A binder for the polyhydroxyalkanoic acid system protein of a Cellvibrionales bacterium faces a site of mixed chemistry. Leucine, valine and phenylalanine side chains lie close to lysine, arginine and glutamate, so a partner has to cover nonpolar surface while accommodating charges that are costly to remove from water.

Target sequence: MPTIRLNKKHSKSPSEIRALTEQLAQLLQQKFQLKPKENNNTLTFKRLDMSGKLCLLPNEVVVTVKTGLLTGALTPVVEAELKQTLDKYLT

The starting design was a helical minibinder of 86 residues: HESEEEEEEEKEEIYEKYENVKFLISLFRRAGGASGKIRRAVRREILKLIREFAEEARAHSEVREEFMKLAKELMEELVEAMKKNS

Backbone model:
Amino acid sequence: MPTIRLNKKHSKSPSEIRALTEQLAQLLQQKFQLKPKENNNTLTFKRLDMSGKLCLLPNEVVVTVKTGLLTGALTPVVEAELKQTLDKYLT
Amino acid sequence: HESEEEEEEEKEEIYEKYENVKFLISLFRRAGGASGKIRRAVRREILKLIREFAEEARAHSEVREEFMKLAKELMEELVEAMKKNS
Repeated sequence: MPTIRLNKKHSKSPSEIRALTEQLAQLLQQKFQLKPKENNNTLTFKRLDMSGKLCLLPNEVVVTVKTGLLTGALTPVVEAELKQTLDKYLT
Repeated sequence: HESEEEEEEEKEEIYEKYENVKFLISLFRRAGGASGKIRRAVRREILKLIREFAEEARAHSEVREEFMKLAKELMEELVEAMKKNS
């Protein structure tokens, strides 16, 4: 099954990371109709056979998304959106 | 107690299927940069799921009208997304 793994280094402060976590949660909800669950600086989301985790660590953001048989055709779309999002908010 | 709980679980399951299709439409709306083959494959899957949702909604007479309205909304959203990507 396809697995997307992305990481992006950053130099944001802890307060900036908290704000970014809230922004990304809102973005996932508005753009993709998701209801992400936030625990500390980690966002988890699952829809159909797609599951994802976005970890906002002190010096990098790590994103892992697994797609299954049903959502596998969408893997290139999801990866492109994640890359664009990480580049926009972390560069 | 369990009868009421089972009814609510069934409604929530059907509504989750509605939100699953809505999620796929949102991704399809953003698939403009993907190949036409991928866009057609995603569109076909969304259509399949809308039909399955509508069939399930018809089978549950107590909430049938509400869920059939949602199925119509999903089809309208797909058609609108297709205009953007065609």

All structures and binding outcomes described here were computed, and none was measured. Each variant was made from, and compared with, the best design so far.

## Variant 1: Glu16Arg

Should the binder carry Glu16Arg, the model indicated, its affinity would fall. Glu16, in the binder's first helix, had formed a salt bridge with the target's Arg47. The variant could not be placed with confidence, but charge reversal plausibly turned that attraction into repulsion. Glu16 was retained.

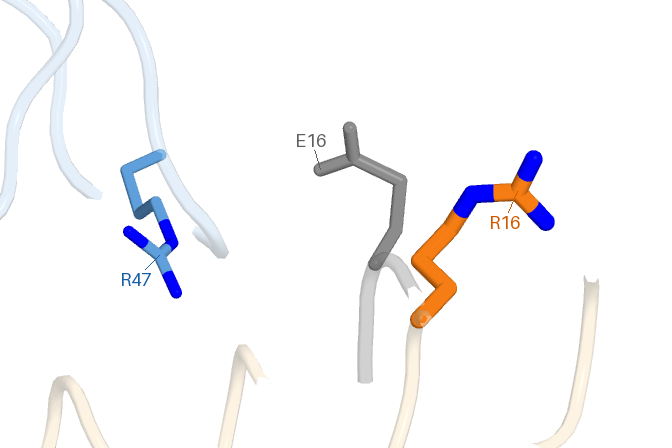
Glu16Arg beside the target's Arg47, with the old side chain in gray, the new one in orange and target residues in blue. Only one of the repeated predictions is pictured each time, with dashes for its possible hydrogen bonds; the text counts only contacts that most of the models share.

## Variant 2: Glu19Asp and Arg30Lys

Following Glu19Asp and Arg30Lys, predicted binding was reduced. In the first helix, Glu19 had paired with the target's Arg47, while Arg30 lay against the target's Phe32 and Glu81, near the like charge of Lys31. No reliable complex emerged. Both substitutions preserved charge, suggesting that reach or shape mattered, although their effects could not be separated. Neither was kept.

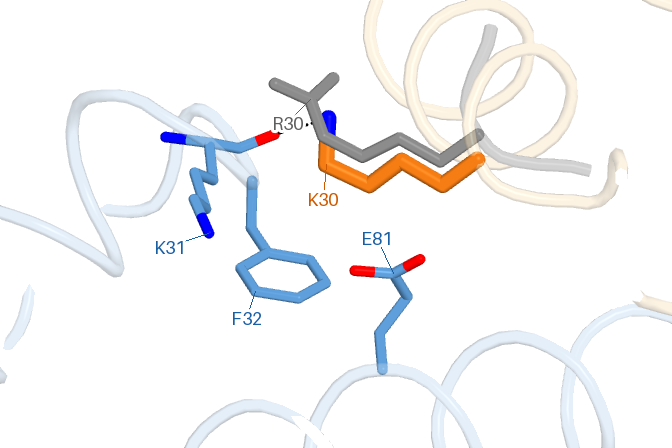
Arg30Lys with the target's Lys31, Phe32 and Glu81.

## Variant 3: Phe23Asn

It was through Phe23Asn that the binder was next modified, and its predicted affinity fell. From the first helix, Phe23 had rested on the target's Leu34, Arg47, Leu48 and Met50. The variant's placement was uncertain, but a small polar amide would probably cover this largely hydrophobic patch poorly. Phe23 stayed.

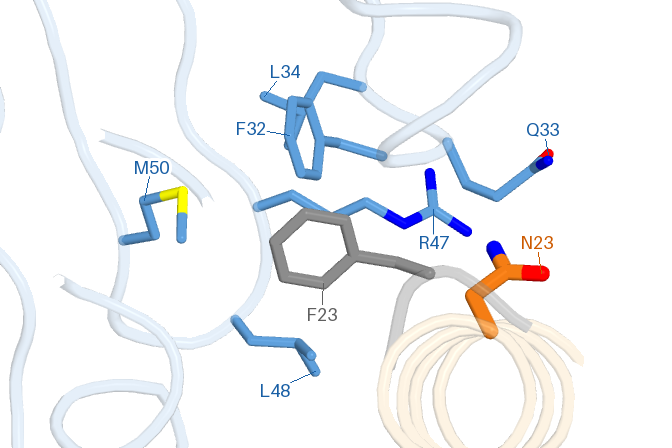
Phe23Asn among the target's Phe32, Gln33, Leu34, Arg47, Leu48 and Met50.

## Variant 4: Leu24Asp

Were the binder to carry Leu24Asp, its affinity was expected to fall. Leu24, also in the first helix, had touched the target's Leu48. No dependable binding mode was found, and the likely cost was that of stripping water from a carboxylate beside a hydrocarbon side chain. The substitution was discarded.

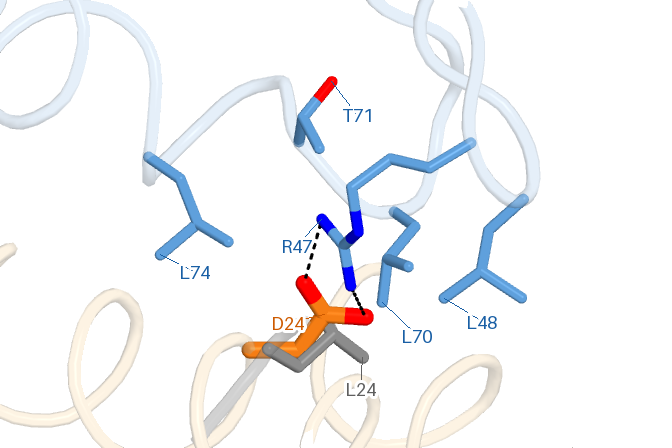
Leu24Asp with the target's Arg47, Leu48, Leu70, Thr71 and Leu74.

## Variant 5: Leu27Tyr

Following Leu27Tyr, modelled binding was weaker. Leu27 had reached from the first helix to the target's Phe32 and Leu74. The variant's position on the target was unresolved, though a larger, rigid ring bearing a hydroxyl may have fitted badly into this nonpolar space. Leu27 remained.

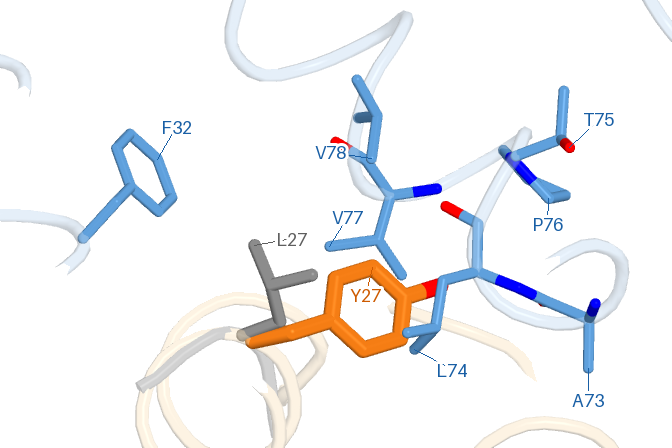
Leu27Tyr, laid onto the earlier design's pose, with the target's Phe32 and residues Ala73 to Val78.

## Variant 6: Phe23Ala

The binder was modified through Phe23Ala, and its computed affinity fell. Again no trustworthy complex was obtained. Alanine removed the ring that had met the target's Leu34, Arg47, Leu48 and Met50 without adding polarity. Taken with Phe23Asn, this pointed to a need for nonpolar bulk, and Phe23 was preserved.

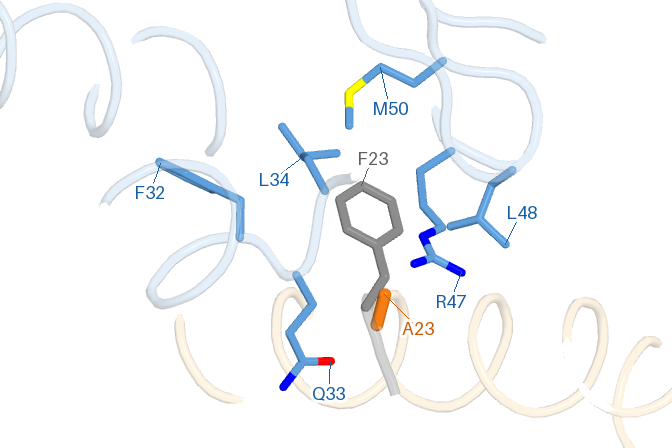
Phe23Ala among the target's Phe32, Gln33, Leu34, Arg47, Leu48 and Met50.

## Variant 7: Glu45Leu

Should the binder carry Glu45Leu, according to the model, its affinity would rise. Both the old and new side chains, in the second helix, lay against the target's Leu70, but leucine presumably suited this nonpolar neighbour better than a charged group had. Elsewhere, the binder's Phe23, Leu24 and Ala31 gained contacts with the target's Phe32, Leu74 and Val77, respectively. This variant became the best design so far.

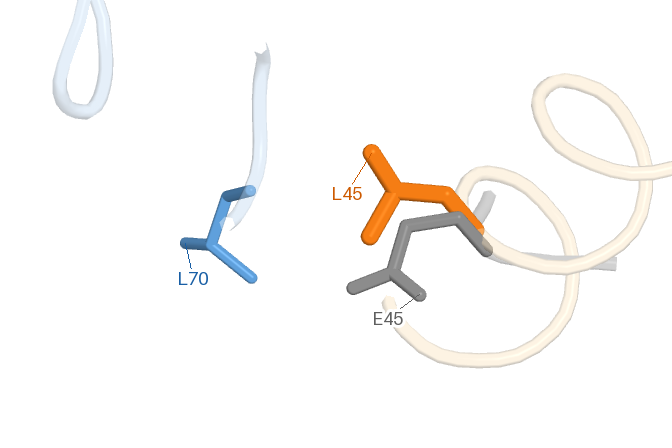
Glu45Leu beside the target's Leu70.

## Variant 8: Ala34His

Following Ala34His, predicted binding was enhanced. Ala34, in a binder loop, had only grazed the target's Val77, whereas histidine lay against both Pro76 and Val77. Its ring probably covered surface that a methyl group could not reach. The binder's Leu49 also met the target's Leu48, while Asn20 lost its packing against the target's Arg47. His34 was carried forward alongside Leu45.

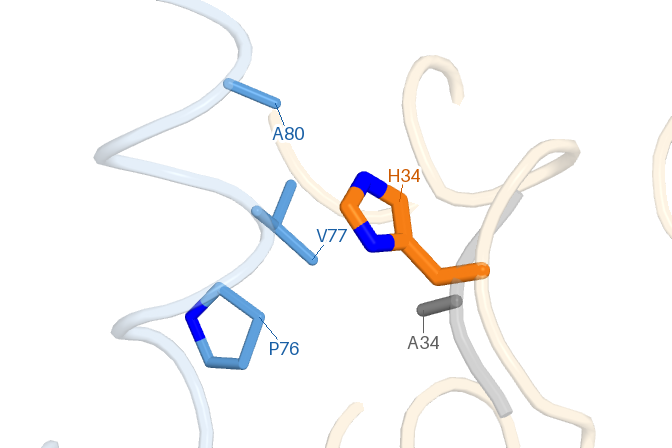
Ala34His with the target's Pro76, Val77 and Ala80.

## Variant 9: Glu16Ala and His34Asn

With the binder modified through Glu16Ala and His34Asn, its predicted affinity fell sharply. Glu16 had by then formed salt bridges with the target's Lys35 and Arg47, and His34 had covered the target's Pro76 and Val77. The variant could not be positioned reliably. Losing both a charge and a ring may explain the large drop, but their shares were unknown. Both substitutions were dropped.

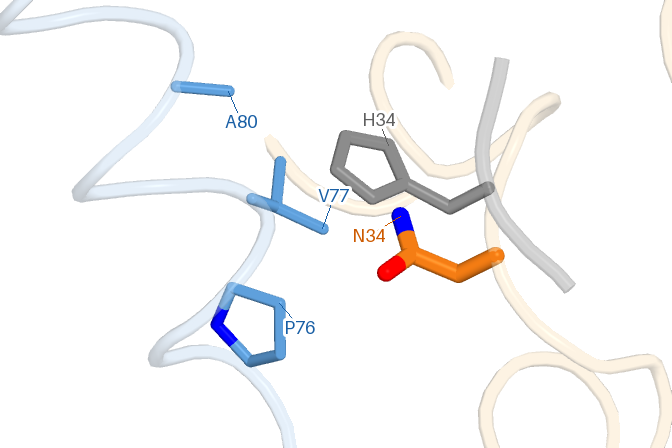
His34Asn with the target's Pro76, Val77 and Ala80.

## Variant 10: Phe28Tyr and Val42Ala

If the binder carried Phe28Tyr and Val42Ala, its affinity was predicted to rise. Position 28, in the first helix, made no persistent target contact with either ring. In the second helix, Ala42 touched the target's Leu74 as valine had, while the binder's Leu24 lost contact with that residue. These contacts did not explain the gain, and neither substitution could be credited alone. Both entered the best design so far.

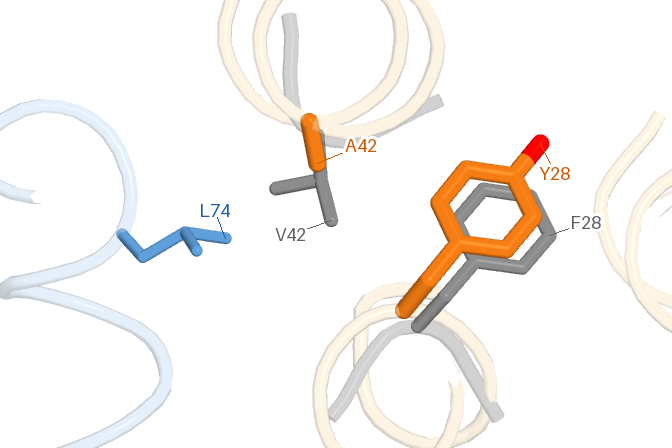
Val42Ala and Phe28Tyr, with the target's Leu74.

## Variant 11: Lys22Met

Following Lys22Met, computed binding was essentially unaltered. Methionine leaned from the first helix against the target's Gln33, as lysine had. The contact seemingly relied on the long flexible chain they shared more than on charge. Lys22 was left in place.

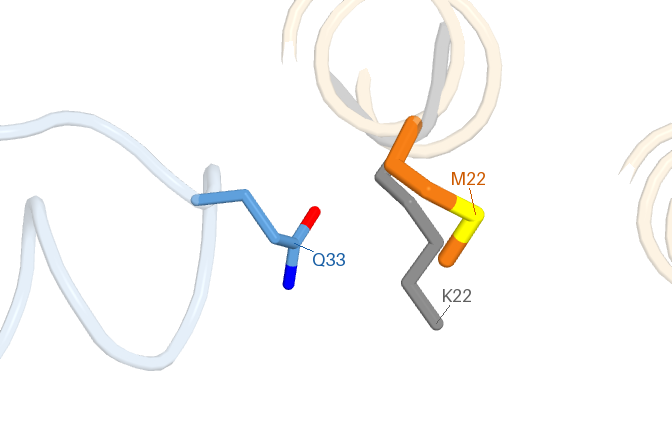
Lys22Met beside the target's Gln33.

## Variant 12: Arg30Asn

Arg30Asn was the next modification, and the binder's predicted affinity fell. In the best design so far, Arg30 lay along the target's Lys31, Phe32 and Glu81 and formed a salt bridge with Glu81. Asparagine kept only a packing contact with Glu81, although the binder's Ala31 gained one with the target's Val77. Arginine's reach and ion pairing apparently outweighed any repulsion from Lys31, and it was retained.

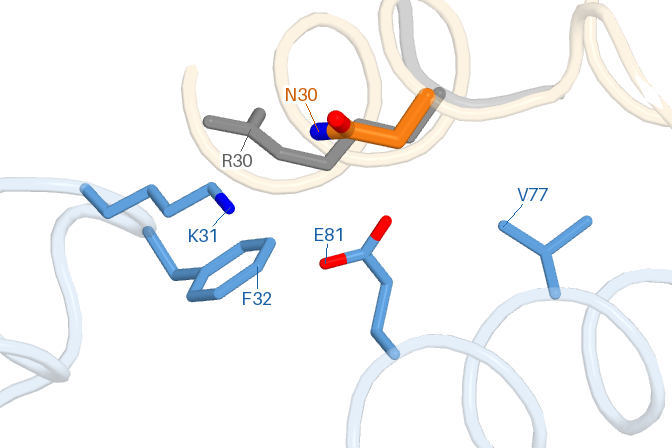
Arg30Asn with the target's Lys31, Phe32, Val77 and Glu81.

## Variant 13: Ser86Gln

Should the binder carry Ser86Gln, its affinity was expected to hold roughly steady. Neither side chain at the binder's C-terminus made a lasting target contact, consistent with the lack of a clear effect. Ser86 stayed.

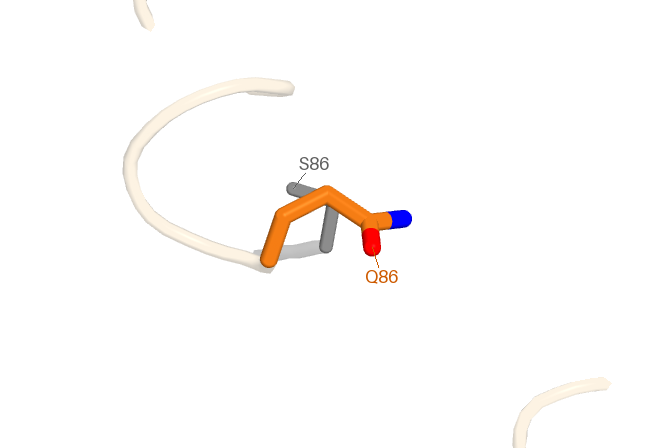
Ser86Gln, with no target residue near enough to be drawn.

## Variant 14: Asn20Asp and Ala42Ser

Following Asn20Asp and Ala42Ser, modelled binding was reduced. Asn20, in the first helix, had hydrogen-bonded to the target's Arg47 and touched Leu48. Aspartate contacted both and formed a salt bridge with Arg47, while Ser42 still met the target's Leu74. The binder gained a backbone hydrogen bond between its Glu16 and Arg47, and a contact between its Phe23 and Leu48. However, its Glu19 lost a salt bridge to the target's Lys35, and its Leu49 parted from Leu48.

Crowded carboxylates or a hydroxyl beside Leu74 could each have been responsible. The new salt bridge did not ensure a better prediction, and neither substitution was adopted.

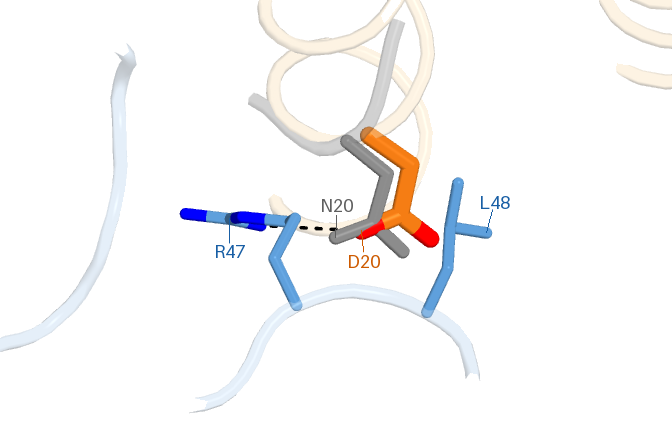
Asn20Asp with the target's Arg47 and Leu48.

## Variant 15: Asn20Tyr

It was through Asn20Tyr that the binder was then altered, and its predicted affinity fell steeply. No credible arrangement of the complex was found. A bulky ring may have been unable to fit where the compact amide had met the target's Arg47 and Leu48. Asn20 was kept.

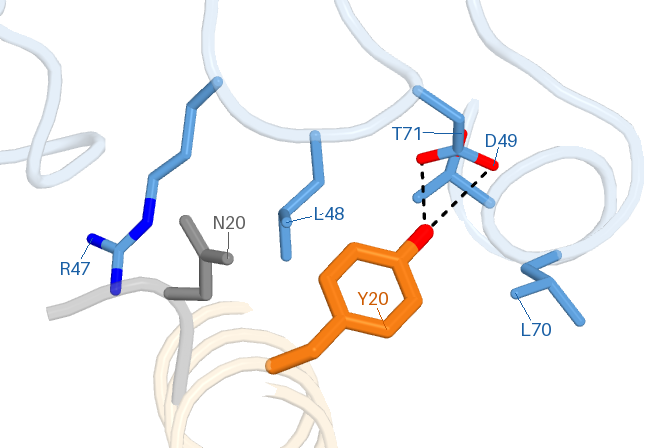
Asn20Tyr with the target's Arg47, Leu48, Asp49, Leu70 and Thr71.

## Variant 16: Ser26Trp

Were the binder to carry Ser26Trp, its affinity was predicted to fall. Ser26, in the first helix, had touched the target's Phe32. Tryptophan contacted the target's Lys31, Phe32 and Glu81 and hydrogen-bonded to the Lys31 backbone, and the binder's Asn20 regained packing against Arg47. Yet the binder's Lys22, Leu27 and Arg30 lost contact with the target's Gln33, Phe32 and Lys31, respectively. The indole appeared to make its contacts at its neighbours' expense, and Ser26 remained.

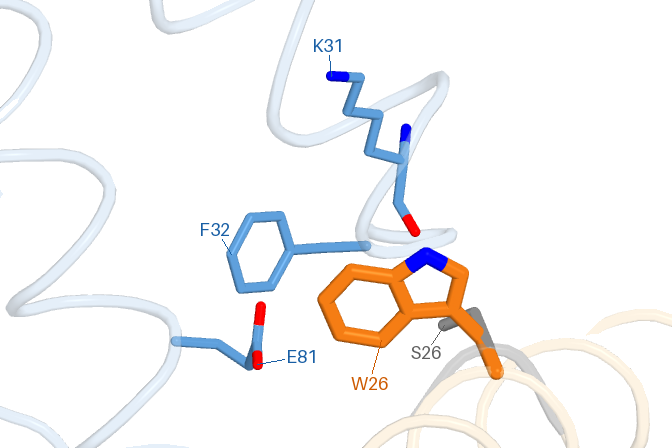
Ser26Trp with the target's Lys31, Phe32 and Glu81.

## The final design

The best design overall was variant 10, carrying Phe28Tyr, Ala34His, Val42Ala and Glu45Leu. Its predicted binding was far better than that of the starting design, and its interface was modelled with confidence.

Final sequence: HESEEEEEEEKEEIYEKYENVKFLISLYRRAGGHSGKIRRAARRLILKLIREFAEEARAHSEVREEFMKLAKELMEELVEAMKKNS

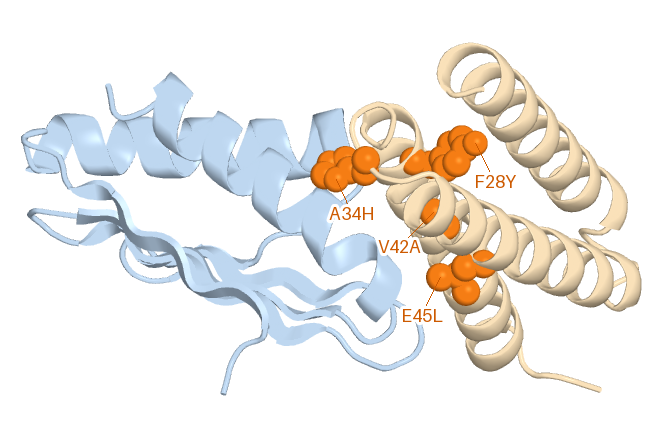
The final complex, with the target in pale blue, the binder in pale orange and side chains differing from the start as orange spheres.

## What the target wanted from a binder

The predictions favored a hydrophobic centre on the binder's first helix: a large ring at position 23 against the target's Phe32, Leu34 and Met50, leucine at 24 against Leu48, and leucine at 27 against Phe32, Leu74, Val77 and Val78. They also favored extending this surface with leucine at 45 against the target's Leu70 and histidine at 34 over Pro76 and Val77. Ala42 and Tyr28 were supported only as a pair.

Around that centre, the preferred binder offered glutamates at 16 and 19 to the target's Lys35 and Arg47, a compact amide at 20 to Arg47, and arginine at 30 to Glu81, although Glu19 was never varied alone. Binder positions 22 and 86 tolerated the substitutions tried. The predictions argued against a positive charge at 16, acids at 24 or 45, small side chains at 23, asparagine at 30, and bulky aromatic rings at 20, 26 or 27.